The target is a KTSC domain-containing protein from Alkalicoccus.

Target sequence: MEWTNLHSGKFQRIGYDAEIKQLHVKLHDGRYIIFYEVRESDYVGMFSSSNMNDYFDTNIRGRFPEEEVYSRSSENEA

Starting minibinder sequence: NNNLESLEEKMDNVRAMAQQLRFTRRLLERRERRGEEDEESRELRRAYRRLRRNYLRGQQEVAQLEARNESAEERRRRRRQQ

Co-folded model of the target and the binder:
Amino acid sequence: MEWTNLHSGKFQRIGYDAEIKQLHVKLHDGRYIIFYEVRESDYVGMFSSSNMNDYFDTNIRGRFPEEEVYSRSSENEA
Amino acid sequence: NNNLESLEEKMDNVRAMAQQLRFTRRLLERRERRGEEDEESRELRRAYRRLRRNYLRGQQEVAQLEARNESAEERRRRRRQQ
Repeated sequence: MEWTNLHSGKFQRIGYDAEIKQLHVKLHDGRYIIFYEVRESDYVGMFSSSNMNDYFDTNIRGRFPEEEVYSRSSENEA
Repeated sequence: NNNLESLEEKMDNVRAMAQQLRFTRRLLERRERRGEEDEESRELRRAYRRLRRNYLRGQQEVAQLEARNESAEERRRRRRQQ
């Protein structure tokens, strides 16, 4: 899985694994979210728009199964 | 001054898009070797073409900002000759 670092917008790093169709998103606010069943064309579509934040909120969030891996809270291990 | 910071951001974005173009080409080549001609393959080709168009537009924006800097230097050069 290859990661892409981003400087602007809400994304810190984006990774995609085409074999298992998983999209990994690390946000600048510290959230880490995994999206499942993401097609190759959906992933590439994120970079085809100058409005990546809007594309994500419109076409990714809520359209694929998602799971947050961790939060900034110290209670995750308790 | 803001143009210089904006130029650096645009150059970074163009670099990221170039990375994604190479990645997407590998995906398309894999599908071609396997003989995959389904709807997902057509959608991936469309996404590739859009990404390439966005990449070329970004390169044009960089060239436009560079041309502004060159025009400013030409005006300074003309003043010195008078």

Every structure and every effect on binding here is computed, not measured.

## E9W

Suppose E9W is present: is the binder predicted to bind more poorly? No, about as well as before. In the binder's first helix, E9 only grazes the target's loop residue S8, while W9 rests against it. A small serine probably offers the large ring little surface to bury. The starting sequence remains the best design so far.

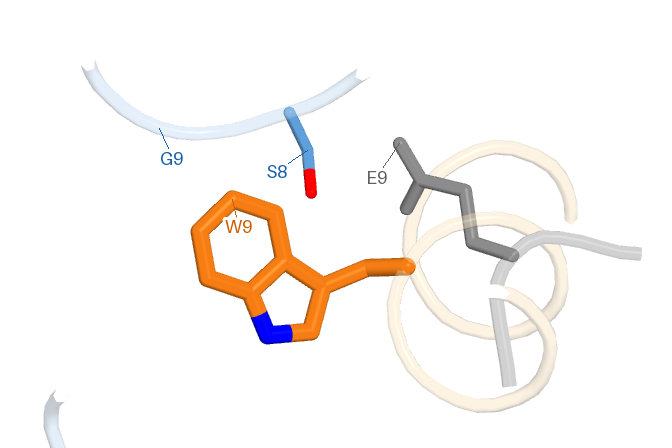
E9W beside target S8 and G9, with the old side chain gray, the new one orange and target residues blue. The close-ups each come from a single predicted structure, whose polar contacts are dashed; the description keeps to bonds found in a majority of the models.

## E40D

How is the E40D variant predicted to fare against the best design so far? It fares better. In the second helix, binder E40 forms a salt bridge with target K21 and leans on target R39. The shorter D40 bridges to R39 instead, perhaps a better match for its reach, and binder N54 gains contact with target S48. E40D is carried forward.

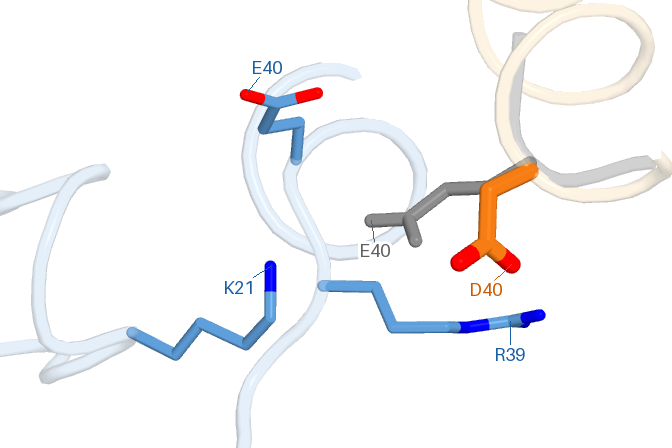
Binder E40D near target K21, R39 and E40.

## Q20M

Judge the Q20M variant: does predicted binding drop? Yes, it drops. First-helix Q20 hydrogen-bonds to target T4 and Y43 and lies against Y43 and F47. Methionine keeps that packing and adds target V44, but gives up the hydrogen bonds. Neighboring binder Q19 also loses its bonds to target E2 and T4, which may be the greater cost.

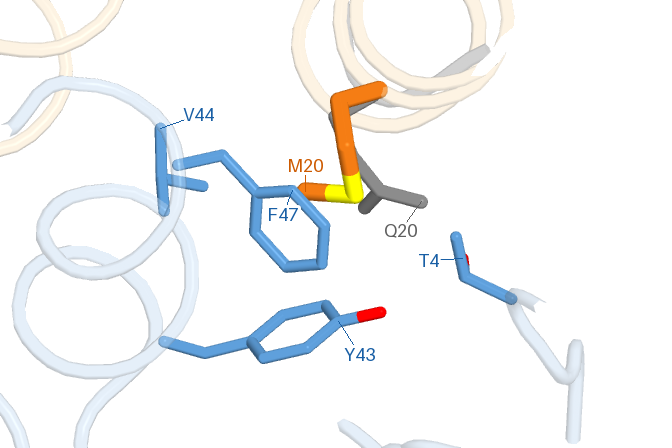
Q20M among target T4, Y43, V44 and F47.

## L44K

How does modelled binding shift, if at all, with L44K? It shifts sharply downward. Second-helix L44 sits against target E40, and the variant has no reliably predicted placement. Although lysine could in principle pair with that glutamate, the site appears to prefer nonpolar packing.

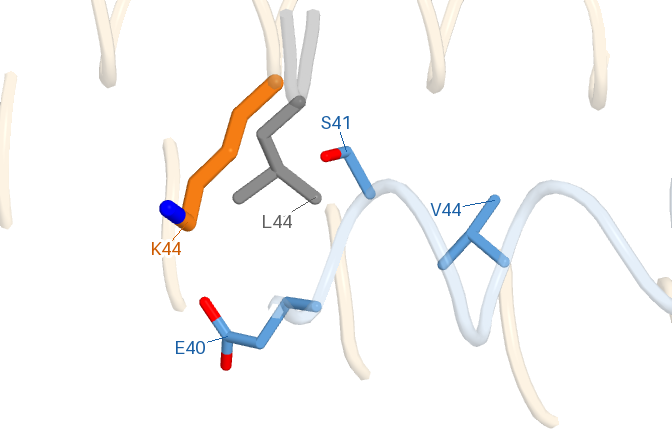
L44K facing target E40, S41 and V44.

## Q19P and Q20E

Suppose Q19P and Q20E are present: is poorer binding expected? Yes, far poorer. These first-helix glutamines supply hydrogen bonds to target E2, T4 and Y43, and no dependable complex emerges for the variant. Proline can disrupt a helix, and glutamate would bring charge beside target Y43 and F47, so either replacement could be responsible.

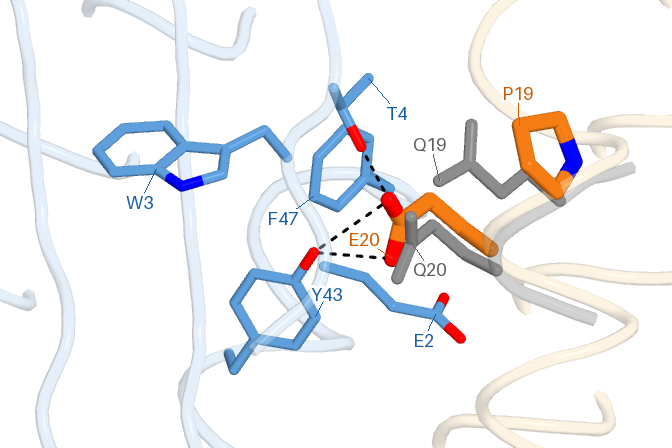
Q19P and Q20E with target E2, W3, T4, Y43 and F47.

## A47V and N54Q

How does the variant with A47V and N54Q fare in the prediction? It fares better. Second-helix V47 touches target S41 and V44 as alanine does, possibly filling the space more fully. Further along, Q54 only brushes target S48, losing N54's hydrogen bond to its backbone. Binder L51 trades target V44 for S48, and binder E43 trades its salt bridge with target R39 for contact with S41. Both replacements are carried forward, though neither can be credited alone.

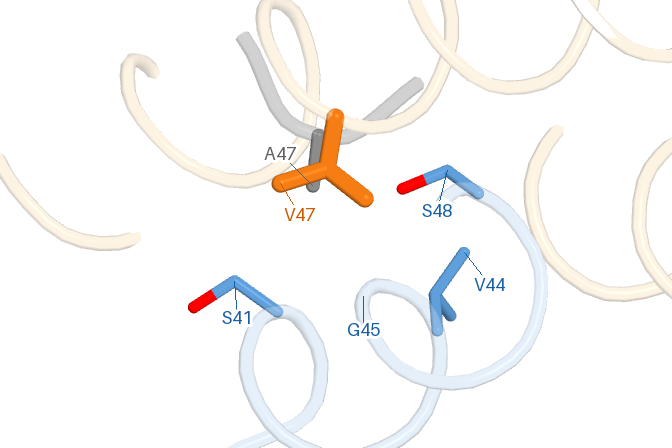
A47V against target S41, V44, G45 and S48.

## D12Y

Judge the D12Y variant: does computed binding fall? Yes, it falls. First-helix D12 both touches and hydrogen-bonds to the target's loop residue H7. Tyrosine keeps only the packing, suggesting that the small acid's hydrogen bond is worth more here than a ring.

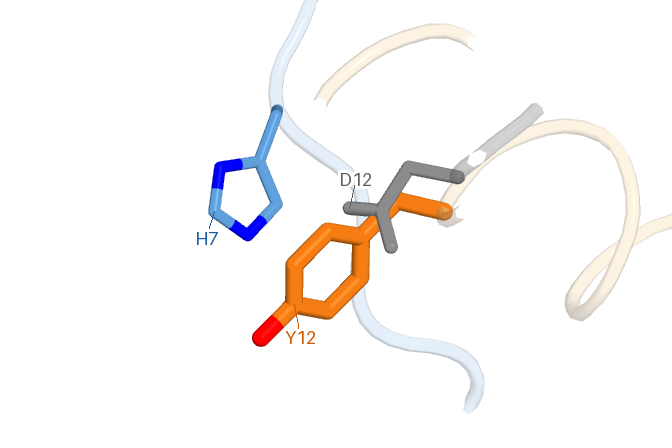
D12Y next to target H7.

## D12F and L51Q

Which way, if any, does predicted binding move with D12F and L51Q? It moves far downward, and the binder's position becomes uncertain. Phenylalanine cannot reproduce D12's hydrogen bond to target H7, while glutamine puts a polar group where second-helix L51 meets target F47 and S48. Both may contribute.

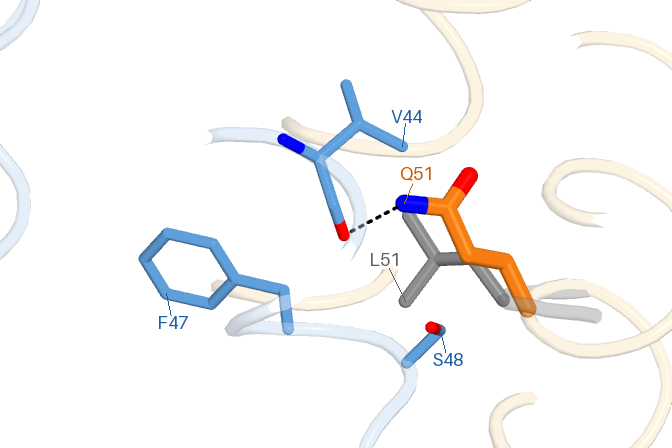
L51Q near target V44, F47 and S48.

## R30F and E43R

With R30F and E43R in place, would modelled binding be weaker? Yes, much weaker, with no trustworthy arrangement of the complex. R30F removes a first-helix salt bridge to target E19. E43R reverses the charge of a second-helix residue touching target S41, and might repel the target's nearby R39.

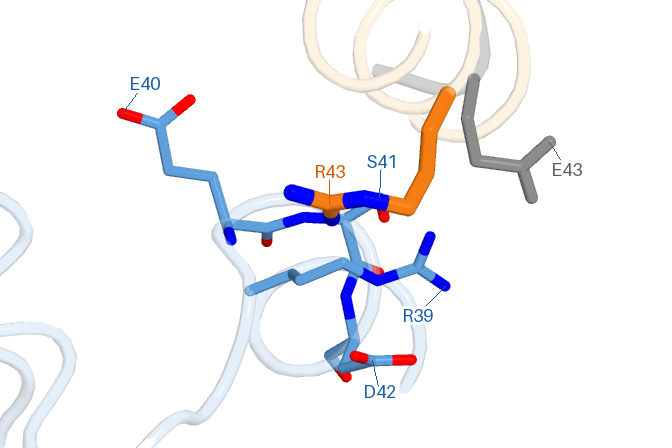
E43R, with the variant laid onto the earlier design's pose, beside target R39, E40, S41 and D42.

## L44S

How is the L44S variant expected to compare with the best design so far? It fares far worse. Binder L44 covers E40 and S41 on the target's helix, and with serine there the binder cannot be placed reliably. Serine is probably too small and polar to substitute.

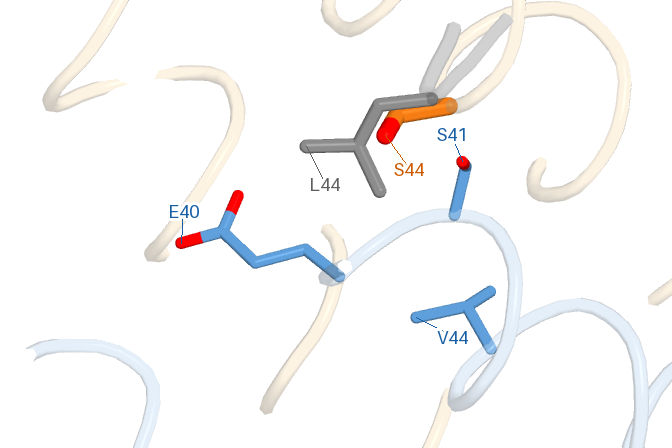
L44S opposite target E40, S41 and V44.

## R26V and D40S

Judge the variant with R26V and D40S: does predicted binding drop? Yes, steeply. First-helix R26 pairs with target E2, and second-helix D40 with target R39. Neither neutral replacement can form a salt bridge, which may explain why no convincing complex appears, but their separate costs are unknown.

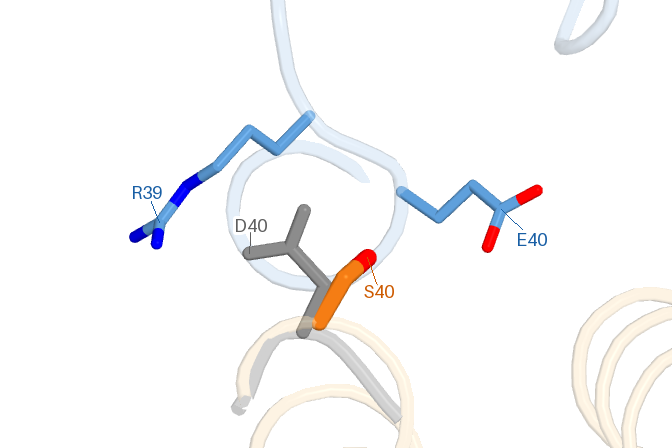
D40S, with the variant laid onto the earlier design's pose, near target R39 and E40.

## M17R

How does computed binding shift, if at all, with M17R? It shifts upward. First-helix M17 scarcely reaches target F47. Arginine lies against it and hydrogen-bonds to the backbone of target F47 and S49, although binder R50 loses contact with target S48. A long side chain tipped with hydrogen-bond donors seems to suit the backbone oxygens at the end of this target helix. M17R is carried forward.

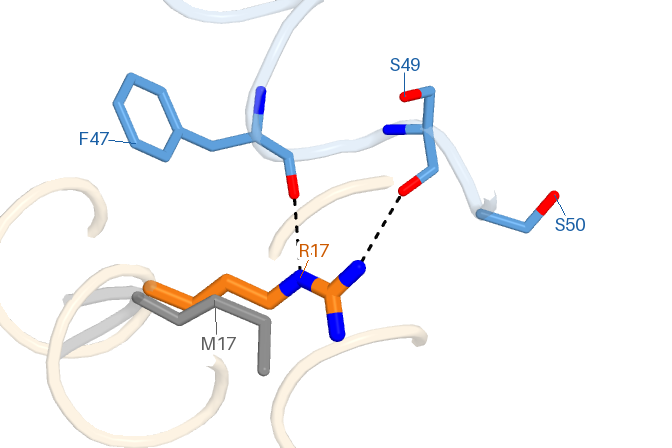
M17R beside target F47, S49 and S50.

## L44Y

Suppose L44Y is present: is this predicted to be a poorer binder? Yes, a poorer one. Binder L44 touches target E40 and S41, whereas tyrosine touches S41 and V44, and the binder shifts on the target. New contacts include a salt bridge from binder R22 to target E2, but binder R17 loses its backbone hydrogen bonds and Q20 its bond to target T4. The ring may be too bulky for the original fit.

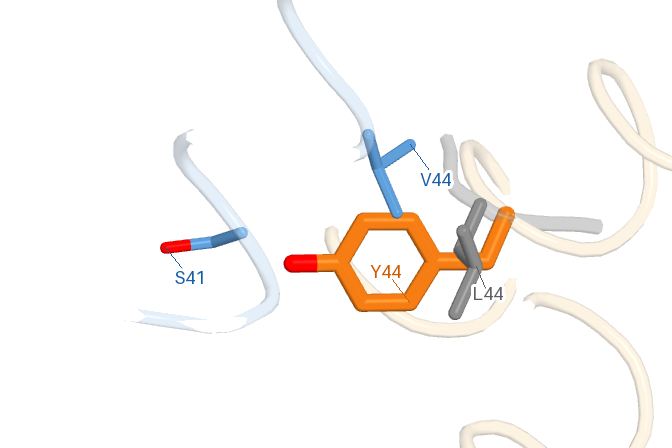
L44Y, with the old binder laid onto the new pose, near target S41 and V44.

## Q20Y and E43G

How does the variant with Q20Y and E43G fare in modelled binding? It fares far worse, without a well-defined placement. Tyrosine may crowd the space where binder Q20 meets target T4, Y43 and F47. Glycine removes the side chain touching target S41 and could loosen the second helix.

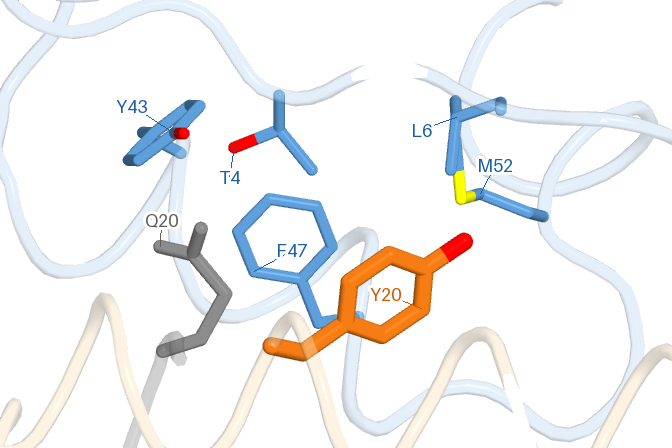
Q20Y among target T4, L6, Y43, F47 and M52.

## L27S and D40W

Judge the variant with L27S and D40W: is binding expected to decline? Yes, it declines. First-helix S27 exchanges leucine's packing against target E40 for a hydrogen bond, and W40 exchanges the salt bridge with target R39 for packing. Binder T24 also loses touch with target V44. The new contacts apparently do not repay the losses.

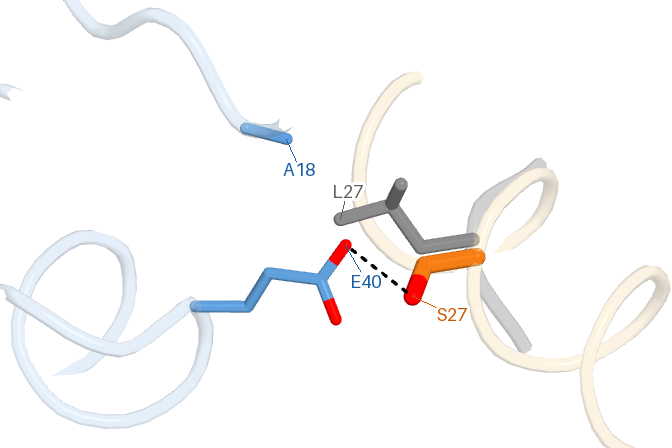
L27S beside target A18 and E40.

## L51F

What happens to predicted binding with L51F? It shifts far downward. Binder L51 nestles against target F47 and S48, but the variant yields no credible docked arrangement. Phenylalanine is also hydrophobic, so its larger, rigid shape is the likely problem.

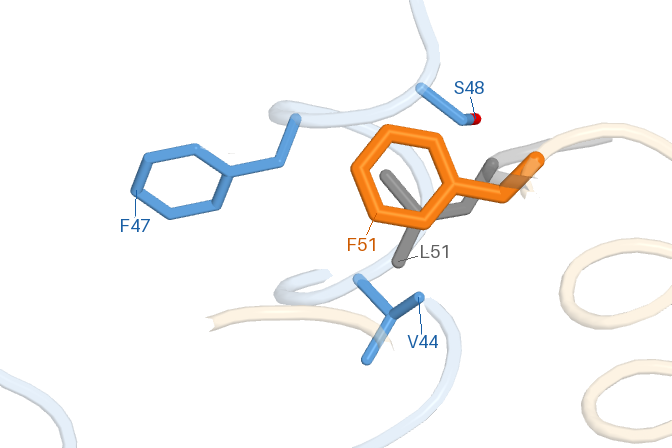
L51F facing target V44, F47 and S48.

## F23Y and L44Q

Suppose F23Y and L44Q are present: would computed binding be poorer? Yes, much poorer, leaving the complex uncertain. First-helix F23 contacts target Y16, Y43 and V44, while binder L44 contacts target E40 and S41. Both replacements add polar groups that may be costly to bury. The earlier single replacements of L44 cast suspicion on L44Q without clearing F23Y.

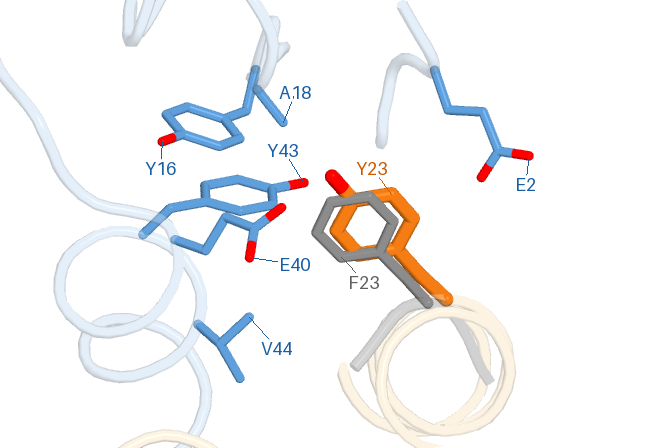
F23Y with target E2, Y16, A18, E40, Y43 and V44.

## Q19R

How is the Q19R variant predicted to fare? It fares far worse. Binder Q19 hydrogen-bonds to the target's loop residues E2 and T4 and rests on T4. Arginine merely skims target E2 and W3. Glutamine's length and bonding geometry seem to matter more than a charge opposite to E2's.

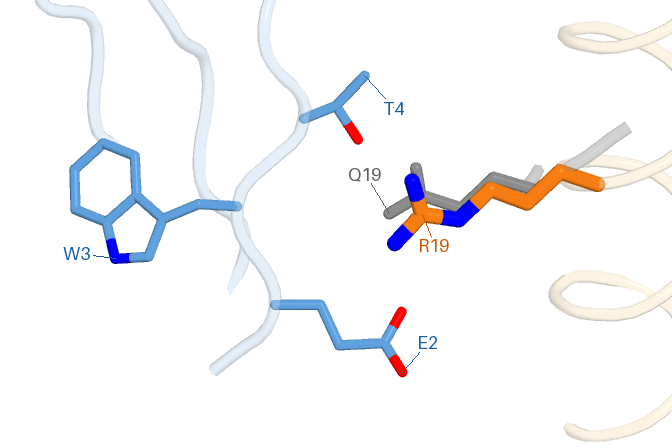
Q19R beside target E2, W3 and T4.

## Q20V and F23L

Judge the variant with Q20V and F23L: does predicted binding drop? No, it climbs. V20 keeps the packing against target Y43 and F47 without glutamine's hydrogen bonds. L23 touches target E2 in place of F23's partners Y16, Y43 and V44. Binder L44 gains contact with target V44, and binder R50 with target S48. Smaller side chains may let the helices settle better, but the contacts neither fully explain the gain nor assign it to one replacement. Both are kept.

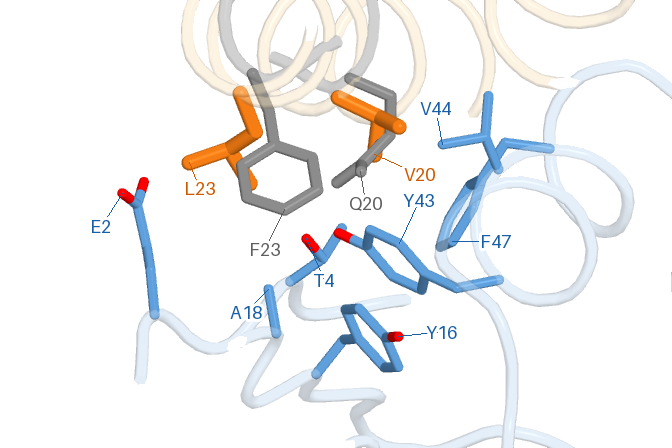
Q20V and F23L among target E2, T4, Y16, Y43, V44 and F47.

## What the predictions favor

The best design overall carries M17R, Q20V, F23L, E40D, A47V and N54Q. It is predicted to bind far better than the start, with a confidently modelled interface.

Final sequence: NNNLESLEEKMDNVRARAQVLRLTRRLLERRERRGEEDEDSRELRRVYRRLRRQYLRGQQEVAQLEARNESAEERRRRRRQQ

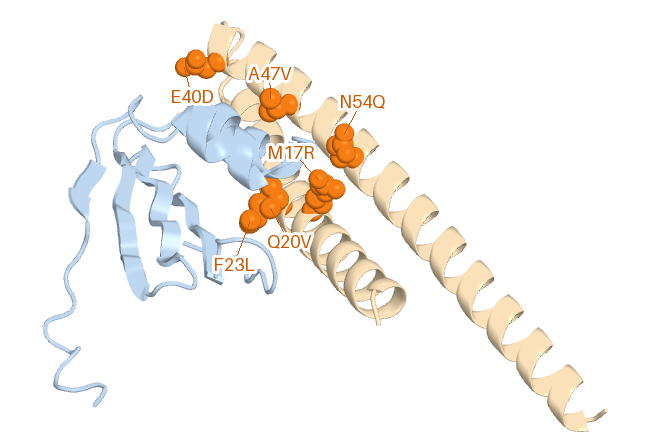
The final complex, with the target pale blue, the binder pale orange and side chains that differ from the start as orange spheres.

Against the target's helix from E40 to S48, the predictions favor modest aliphatic side chains: leucine at binder positions 44 and 51, and valine at 20 and 47. Both valines, like L23, are supported only by paired replacements.

Around this core, they favor polar side chains of suitable reach. Binder D12 hydrogen-bonds to target H7, Q19 to target E2 and T4, and R17 to the backbone of target F47 and S49. Binder D40 forms a salt bridge with target R39, while R26 and R30 pair with target E2 and E19, though neither of these binder arginines is tested alone.

The predictions disfavor polar or charged residues at binder position 44, aromatic rings at 44 or 51, and replacements that sacrifice the hydrogen bonds of D12 or Q19.